# Designing a minibinder for carbon monoxide dehydrogenase subunit G

Target sequence: MKLSNEVKFNYPREDIWKALHDPEILKHAIPGCEGLTLQEDGSYDVSMSLGVAAVKGKYNGKVYMTDIEKPNKYLLEAEGSGSPGHVSMKMDCNLEETEEGCLLKWDCDAEIGGKIAGVGSRALGGIAKFMAKKFFDDIKKQLKKGAYTN

Starting binder: SNMTKKERIEKLVKQYVEEVKKEMGGMSEEEEKEFTRIQKELGREVLKAGLDEEDLVFLTLQIGFFPMVMVMQ

Here is the predicted structure of the unmutated complex.
Amino acid sequence: MKLSNEVKFNYPREDIWKALHDPEILKHAIPGCEGLTLQEDGSYDVSMSLGVAAVKGKYNGKVYMTDIEKPNKYLLEAEGSGSPGHVSMKMDCNLEETEEGCLLKWDCDAEIGGKIAGVGSRALGGIAKFMAKKFFDDIKKQLKKGAYTN
Amino acid sequence: SNMTKKERIEKLVKQYVEEVKKEMGGMSEEEEKEFTRIQKELGREVLKAGLDEEDLVFLTLQIGFFPMVMVMQ
Repeated sequence: MKLSNEVKFNYPREDIWKALHDPEILKHAIPGCEGLTLQEDGSYDVSMSLGVAAVKGKYNGKVYMTDIEKPNKYLLEAEGSGSPGHVSMKMDCNLEETEEGCLLKWDCDAEIGGKIAGVGSRALGGIAKFMAKKFFDDIKKQLKKGAYTN
Repeated sequence: SNMTKKERIEKLVKQYVEEVKKEMGGMSEEEEKEFTRIQKELGREVLKAGLDEEDLVFLTLQIGFFPMVMVMQ
């Protein structure tokens, strides 16, 4: 499954780079996330809940971030698995300076395996793009509120 | 429970849409309609694949994982 988009920011590239690495932004951007716990093997336990079904699951995921060229380029590799299956992601992030601020271009290649592999990738891709857009919109809100206190 | 699997999945889709709307605030009417449409499509794909509501929850949480990946370093 391949996903990509562009996001325009009215802030300098270095400010966007900092914001993308700020854990307070993560806490507000992920619906239903109750906690993240780093394990000794580098994985995270994730606790999440949904409305009526307060479903809590543990995710053994590994995230690797490689700063290819700070503050221009980085590579994210992540994977998560559970009884329904496996999801792995590789995302290239590129930040460019513009006259108005910064342009972020992201390209993601995701693989889905196990019993969930029978689900249509268009529905998954549509939701992932929507959630990514809302995530970056929240970053814009946080920068408007808090970035000026640095 | 006296609900069918289809009814449980449809209820879960509706509740997830409401949760995202509440948590993310500021969704335009058009954004809300598009999210609702896509999430209903996911529910239908889960049903068509012979999967259940726990599988839908896993997929829903994994889709949200994309933003988490961006800040986990």

All structures and outcomes here are computed, and none comes from a measurement.

## Binder helix 3 and its neighbours

Problem: What follows from swapping the binder's E to Q at position 31 and M to L at position 68?

Solution: The pair is predicted to be neutral and is not kept. Position 31 loses salt bridges to target K133 and K134 but escapes the like-charged D137, possibly a compensation. Binder L68 retains target I30 but loses V46.

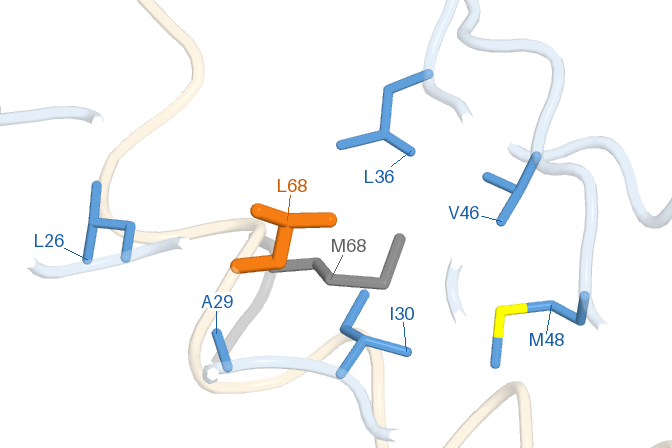
M to L at position 68 near target I30 and V46, with the old side chain gray, the new orange and the target blue. Throughout, dashed lines are the polar contacts of just the one model drawn; a bond that most other predictions lack is treated as absent in the text.

Problem: What about A to N at position 49, G to F at position 64 and P to F at position 67?

Solution: The modelled interaction gets weaker. Both new rings reach target P31 and M131, but binder L42 and I63 lose target L124 and A128, respectively. The added bulk may disturb nearby packing.

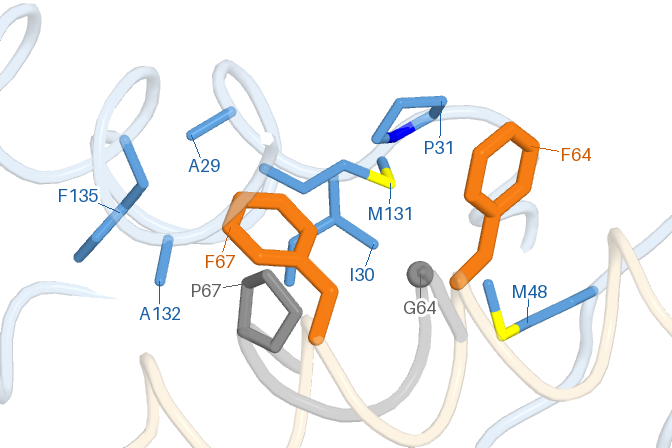
The swaps to F at positions 64 and 67, near target P31, M131 and F135.

Problem: How does P to F at position 67 fare with Q to E at position 15 and E to K at position 23?

Solution: The prediction is neutral, so the starting design stays. Position 67 trades target F135 for A128, M131 and A132, while position 15 loosens against target V52.

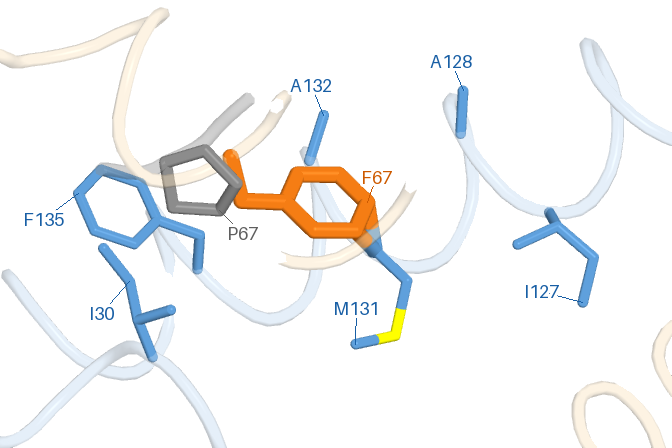
P to F at position 67, near target A128, M131 and A132.

## Binder helix 2 and the surrounding contacts

Problem: What comes of E to Y at position 19, E to K at position 23 and I to L at position 38?

Solution: This trial is predicted to be strongly deleterious. Binder I38 originally lies against target G126 and I127, but the variant cannot be placed reliably, so contacts offer no explanation.

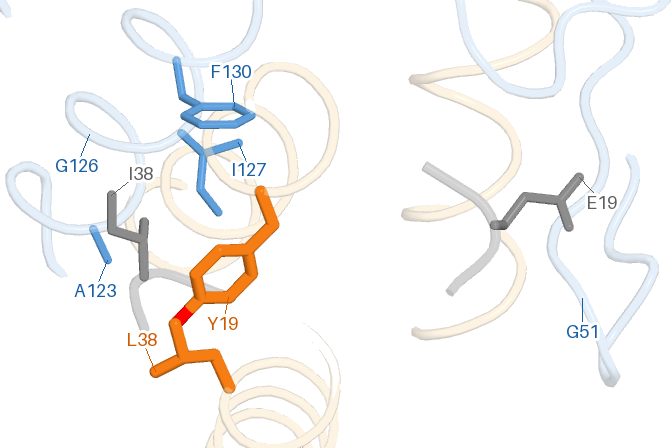
E to Y at position 19 and I to L at position 38, overlaid on the earlier pose near target G51 and I127.

Problem: And F to Y at position 35, E to T at position 45 and F to Q at position 58?

Solution: The modelled interaction weakens. Binder F58 nestles among target Y59, S81, G82, P84, G85 and I116. Glutamine keeps only P84, adding a hydrogen bond to the target's K58 backbone, and the binder shifts. That bond may not repay the lost packing.

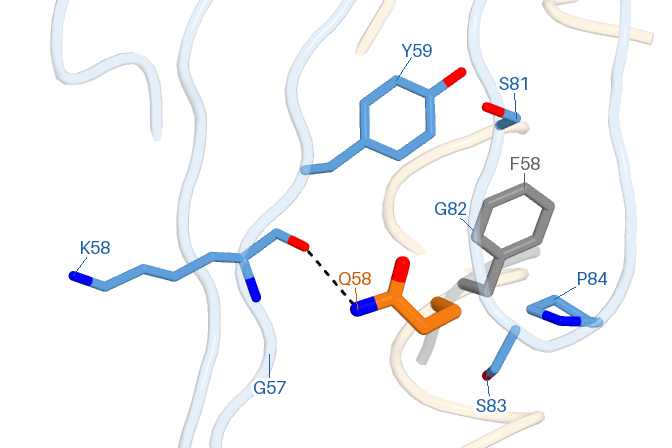
F to Q at position 58, near target K58, Y59 and P84.

Problem: What happens with E to Q at position 31, I to L at position 38 and P to F at position 67?

Solution: Together they are predicted to be beneficial, giving the best design so far. Binder L38 adds target F130, and F67 meets target M131 and A132 instead of F135. Greater nonpolar coverage of this target helix may help, though no swap is isolated.

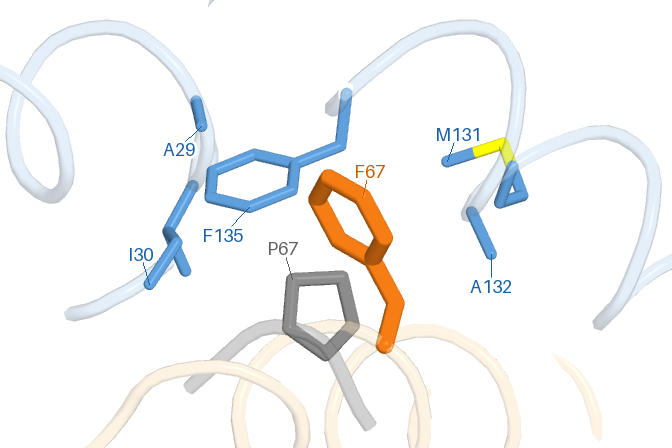
P to F at position 67, near target M131, A132 and F135.

## The target's strands and adjoining loops

Problem: How does this new design take F to Q at position 58 and V to A at position 71?

Solution: The swaps are predicted to be deleterious. Although binder A71 reaches target F135, position 58 again trades broad packing for a backbone hydrogen bond, suggesting that the ring matters.

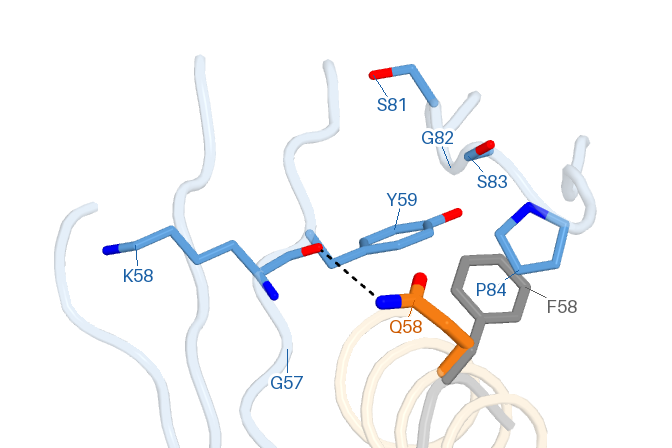
F to Q at position 58, near target K58, S81 and P84.

Problem: What do E to Y at position 19 and M to L at position 68 bring?

Solution: The modelled interaction gets stronger, and both swaps are kept. Where glutamate had no stable partner, binder Y19 rests on target P31 and L50 and hydrogen-bonds to the G32 backbone. Binder L68 touches target L36 and V46 as well as I30. Either gain could contribute.

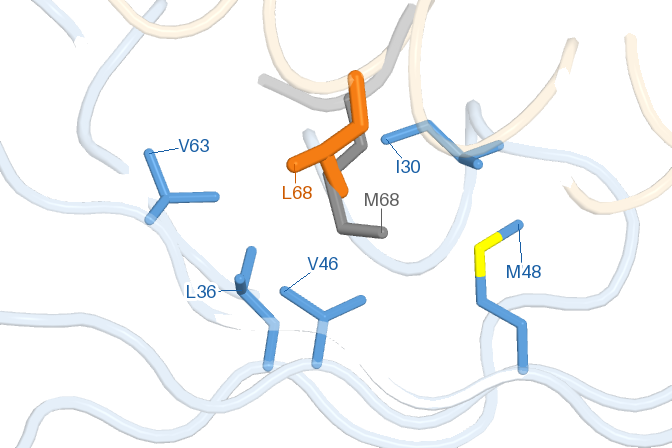
M to L at position 68, near target I30, L36 and V46.

Problem: What about L to F at position 51, F to Y at position 65 and F to M at position 67?

Solution: A much weaker modelled interaction results. Binder Y65 hydrogen-bonds to the backbone of target K62 and E79 but loses G80, V87 and M89. Binder M67 loses target A29, I30 and P31. These losses may outweigh the new bonds.

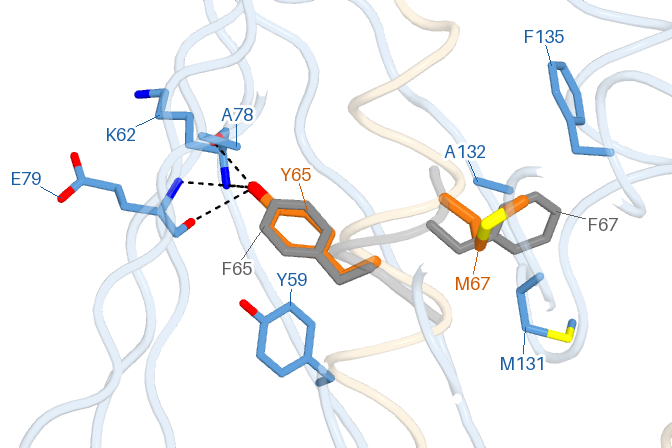
F to Y at position 65 and F to M at position 67, near target K62, E79 and M131.

Problem: How do T to I at position 60, Q to L at position 62 and L to V at position 68 fare?

Solution: They are predicted to be deleterious. The binder's shorter V68 misses target L36, and I60 only grazes target L50. Position 62 keeps its partners, while binder Y19 loses its hydrogen bond.

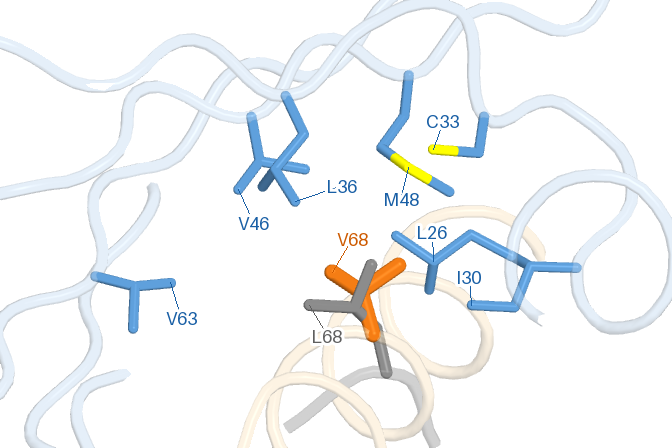
L to V at position 68, near target I30, L36 and V46.

Problem: What follows L to F at position 42 and L to D at position 61?

Solution: The modelled interaction gets far weaker. Binder L61 spans target M48 to L50 and G57 to Y59, whereas aspartate keeps only Y59. A charge on this largely nonpolar patch probably costs more than binder F42 gains at target V119 and L124.

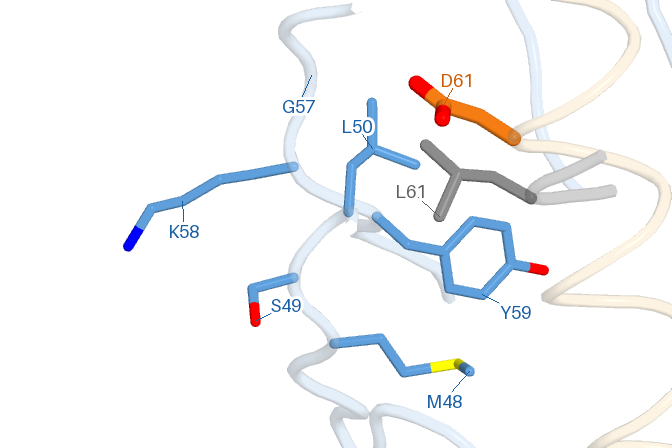
L to D at position 61, near target M48, L50 and Y59.

Problem: And L to I at position 61, F to N at position 65 and F to I at position 67?

Solution: The combination is predicted to be neutral and is set aside. Binder I61 still meets target M48 and Y59, but positions 65 and 67 surrender nearly all their packing. The contacts do not explain this tolerance.

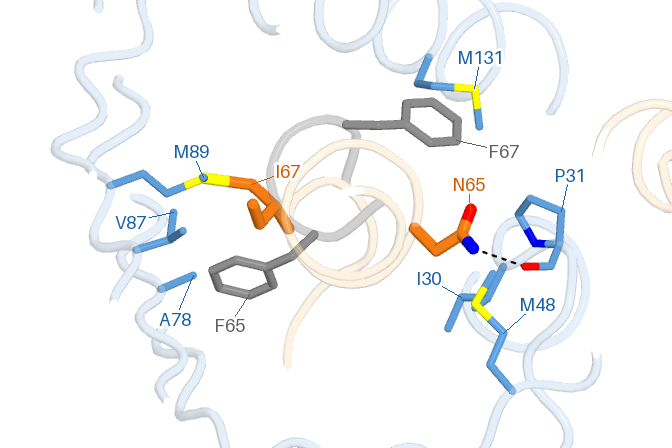
F to N at position 65 and F to I at position 67, near target M48 and M131, with the old binder overlaid on the new pose.

## Between the target's helices and strands

Problem: What comes of Q to E at position 15, I to A at position 63 and G to F at position 64?

Solution: The modelled interaction strengthens, and all three enter the best design so far. Binder F64 reaches target P31 and M131, while A63 keeps target I127 but releases L124 and A128. Shrinking position 63 may help accommodate the ring, which earlier appeared in a weaker variant, but other residues differ too.

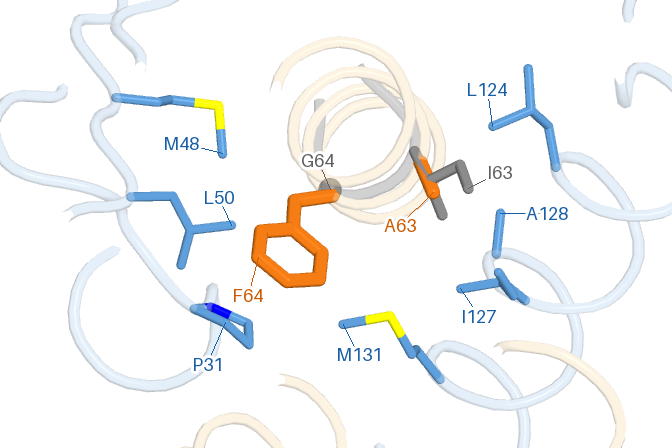
I to A at position 63 and G to F at position 64, near target P31, I127 and M131.

Problem: What about A to I at position 63, F to Y at position 66 and M to E at position 70?

Solution: The predicted effect is strongly deleterious. Position 70 trades target L3, W106, A128 and A132 for F136, probably putting charge in oily surroundings. Binder Y66 hydrogen-bonds to the target's S88 backbone but loses M1, A110 and L124.

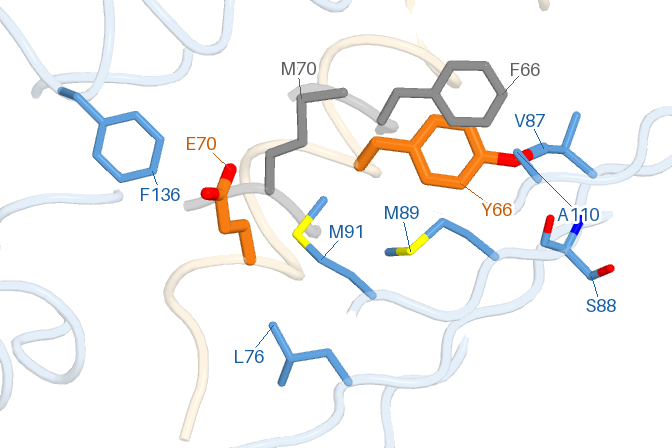
F to Y at position 66 and M to E at position 70, near target S88 and F136.

Problem: What happens on reverting Y to E at position 19, F to G at position 64 and F to P at position 67?

Solution: The modelled interaction gets weaker. Position 19 loses its hydrogen bond to target G32, and binder G64 merely brushes target M131. Binder P67 preserves most of the ring's partners, so the other swaps may matter more.

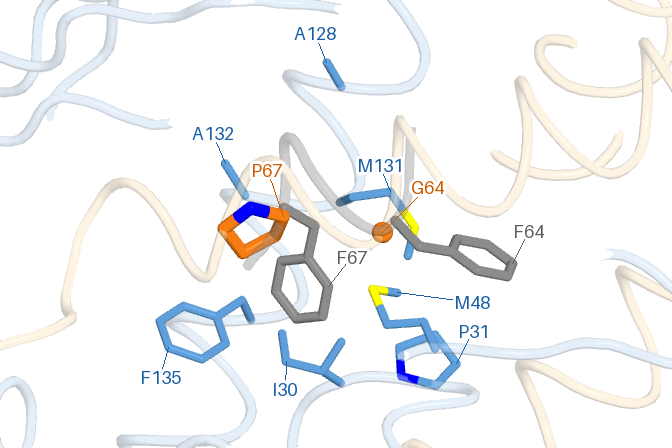
F to G at position 64 and F to P at position 67, near target P31 and M131.

Problem: How do E to H at position 41, E to N at position 45 and F to R at position 65 fare?

Solution: They are predicted to be highly deleterious. Binder R65 abandons a pocket including target V46, M48, V87 and M89, which plausibly disfavors charge. Position 41 also loosens against target A123.

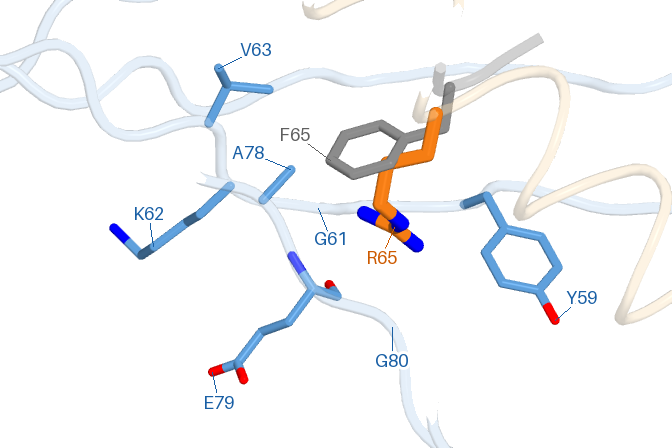
F to R at position 65, near target G61, E79 and G80.

## What the target wants

The best design overall carries E15, Y19, Q31, L38, A63, F64, F67 and L68, and its modelled interaction is far stronger than the starting binder's.

Final binder: SNMTKKERIEKLVKEYVEYVKKEMGGMSEEQEKEFTRLQKELGREVLKAGLDEEDLVFLTLQAFFFFLVMVMQ

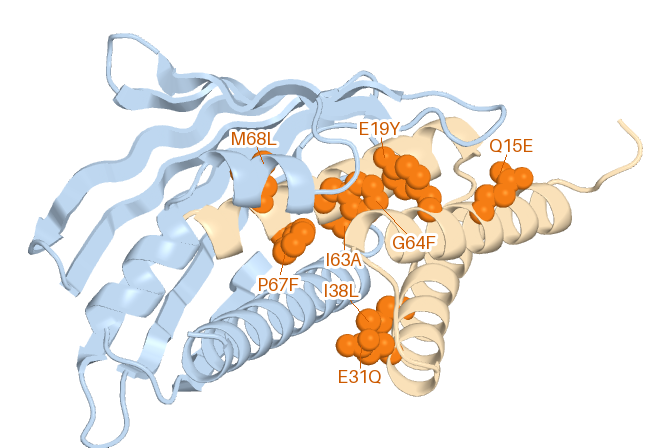
The final complex, with the target pale blue, the binder pale orange and side chains differing from the start as orange spheres.

The predictions favor a largely nonpolar binder helix 3: an aromatic ring at position 58, leucines at 61 and 68, phenylalanines at 64 through 67 and methionine at 70, alongside a small residue at 63. Elsewhere they favor Y19 against the target's G32 loop and L38 beside target F130. These preferences come from combined swaps and depend on context: Y19 and L38 also occur in a much weaker variant, and one neutral trial removes the rings at 65 and 67.

The predictions argue against charge at binder positions 61, 65 and 70, and against trading broad packing for backbone hydrogen bonds at 58, 65 or 66.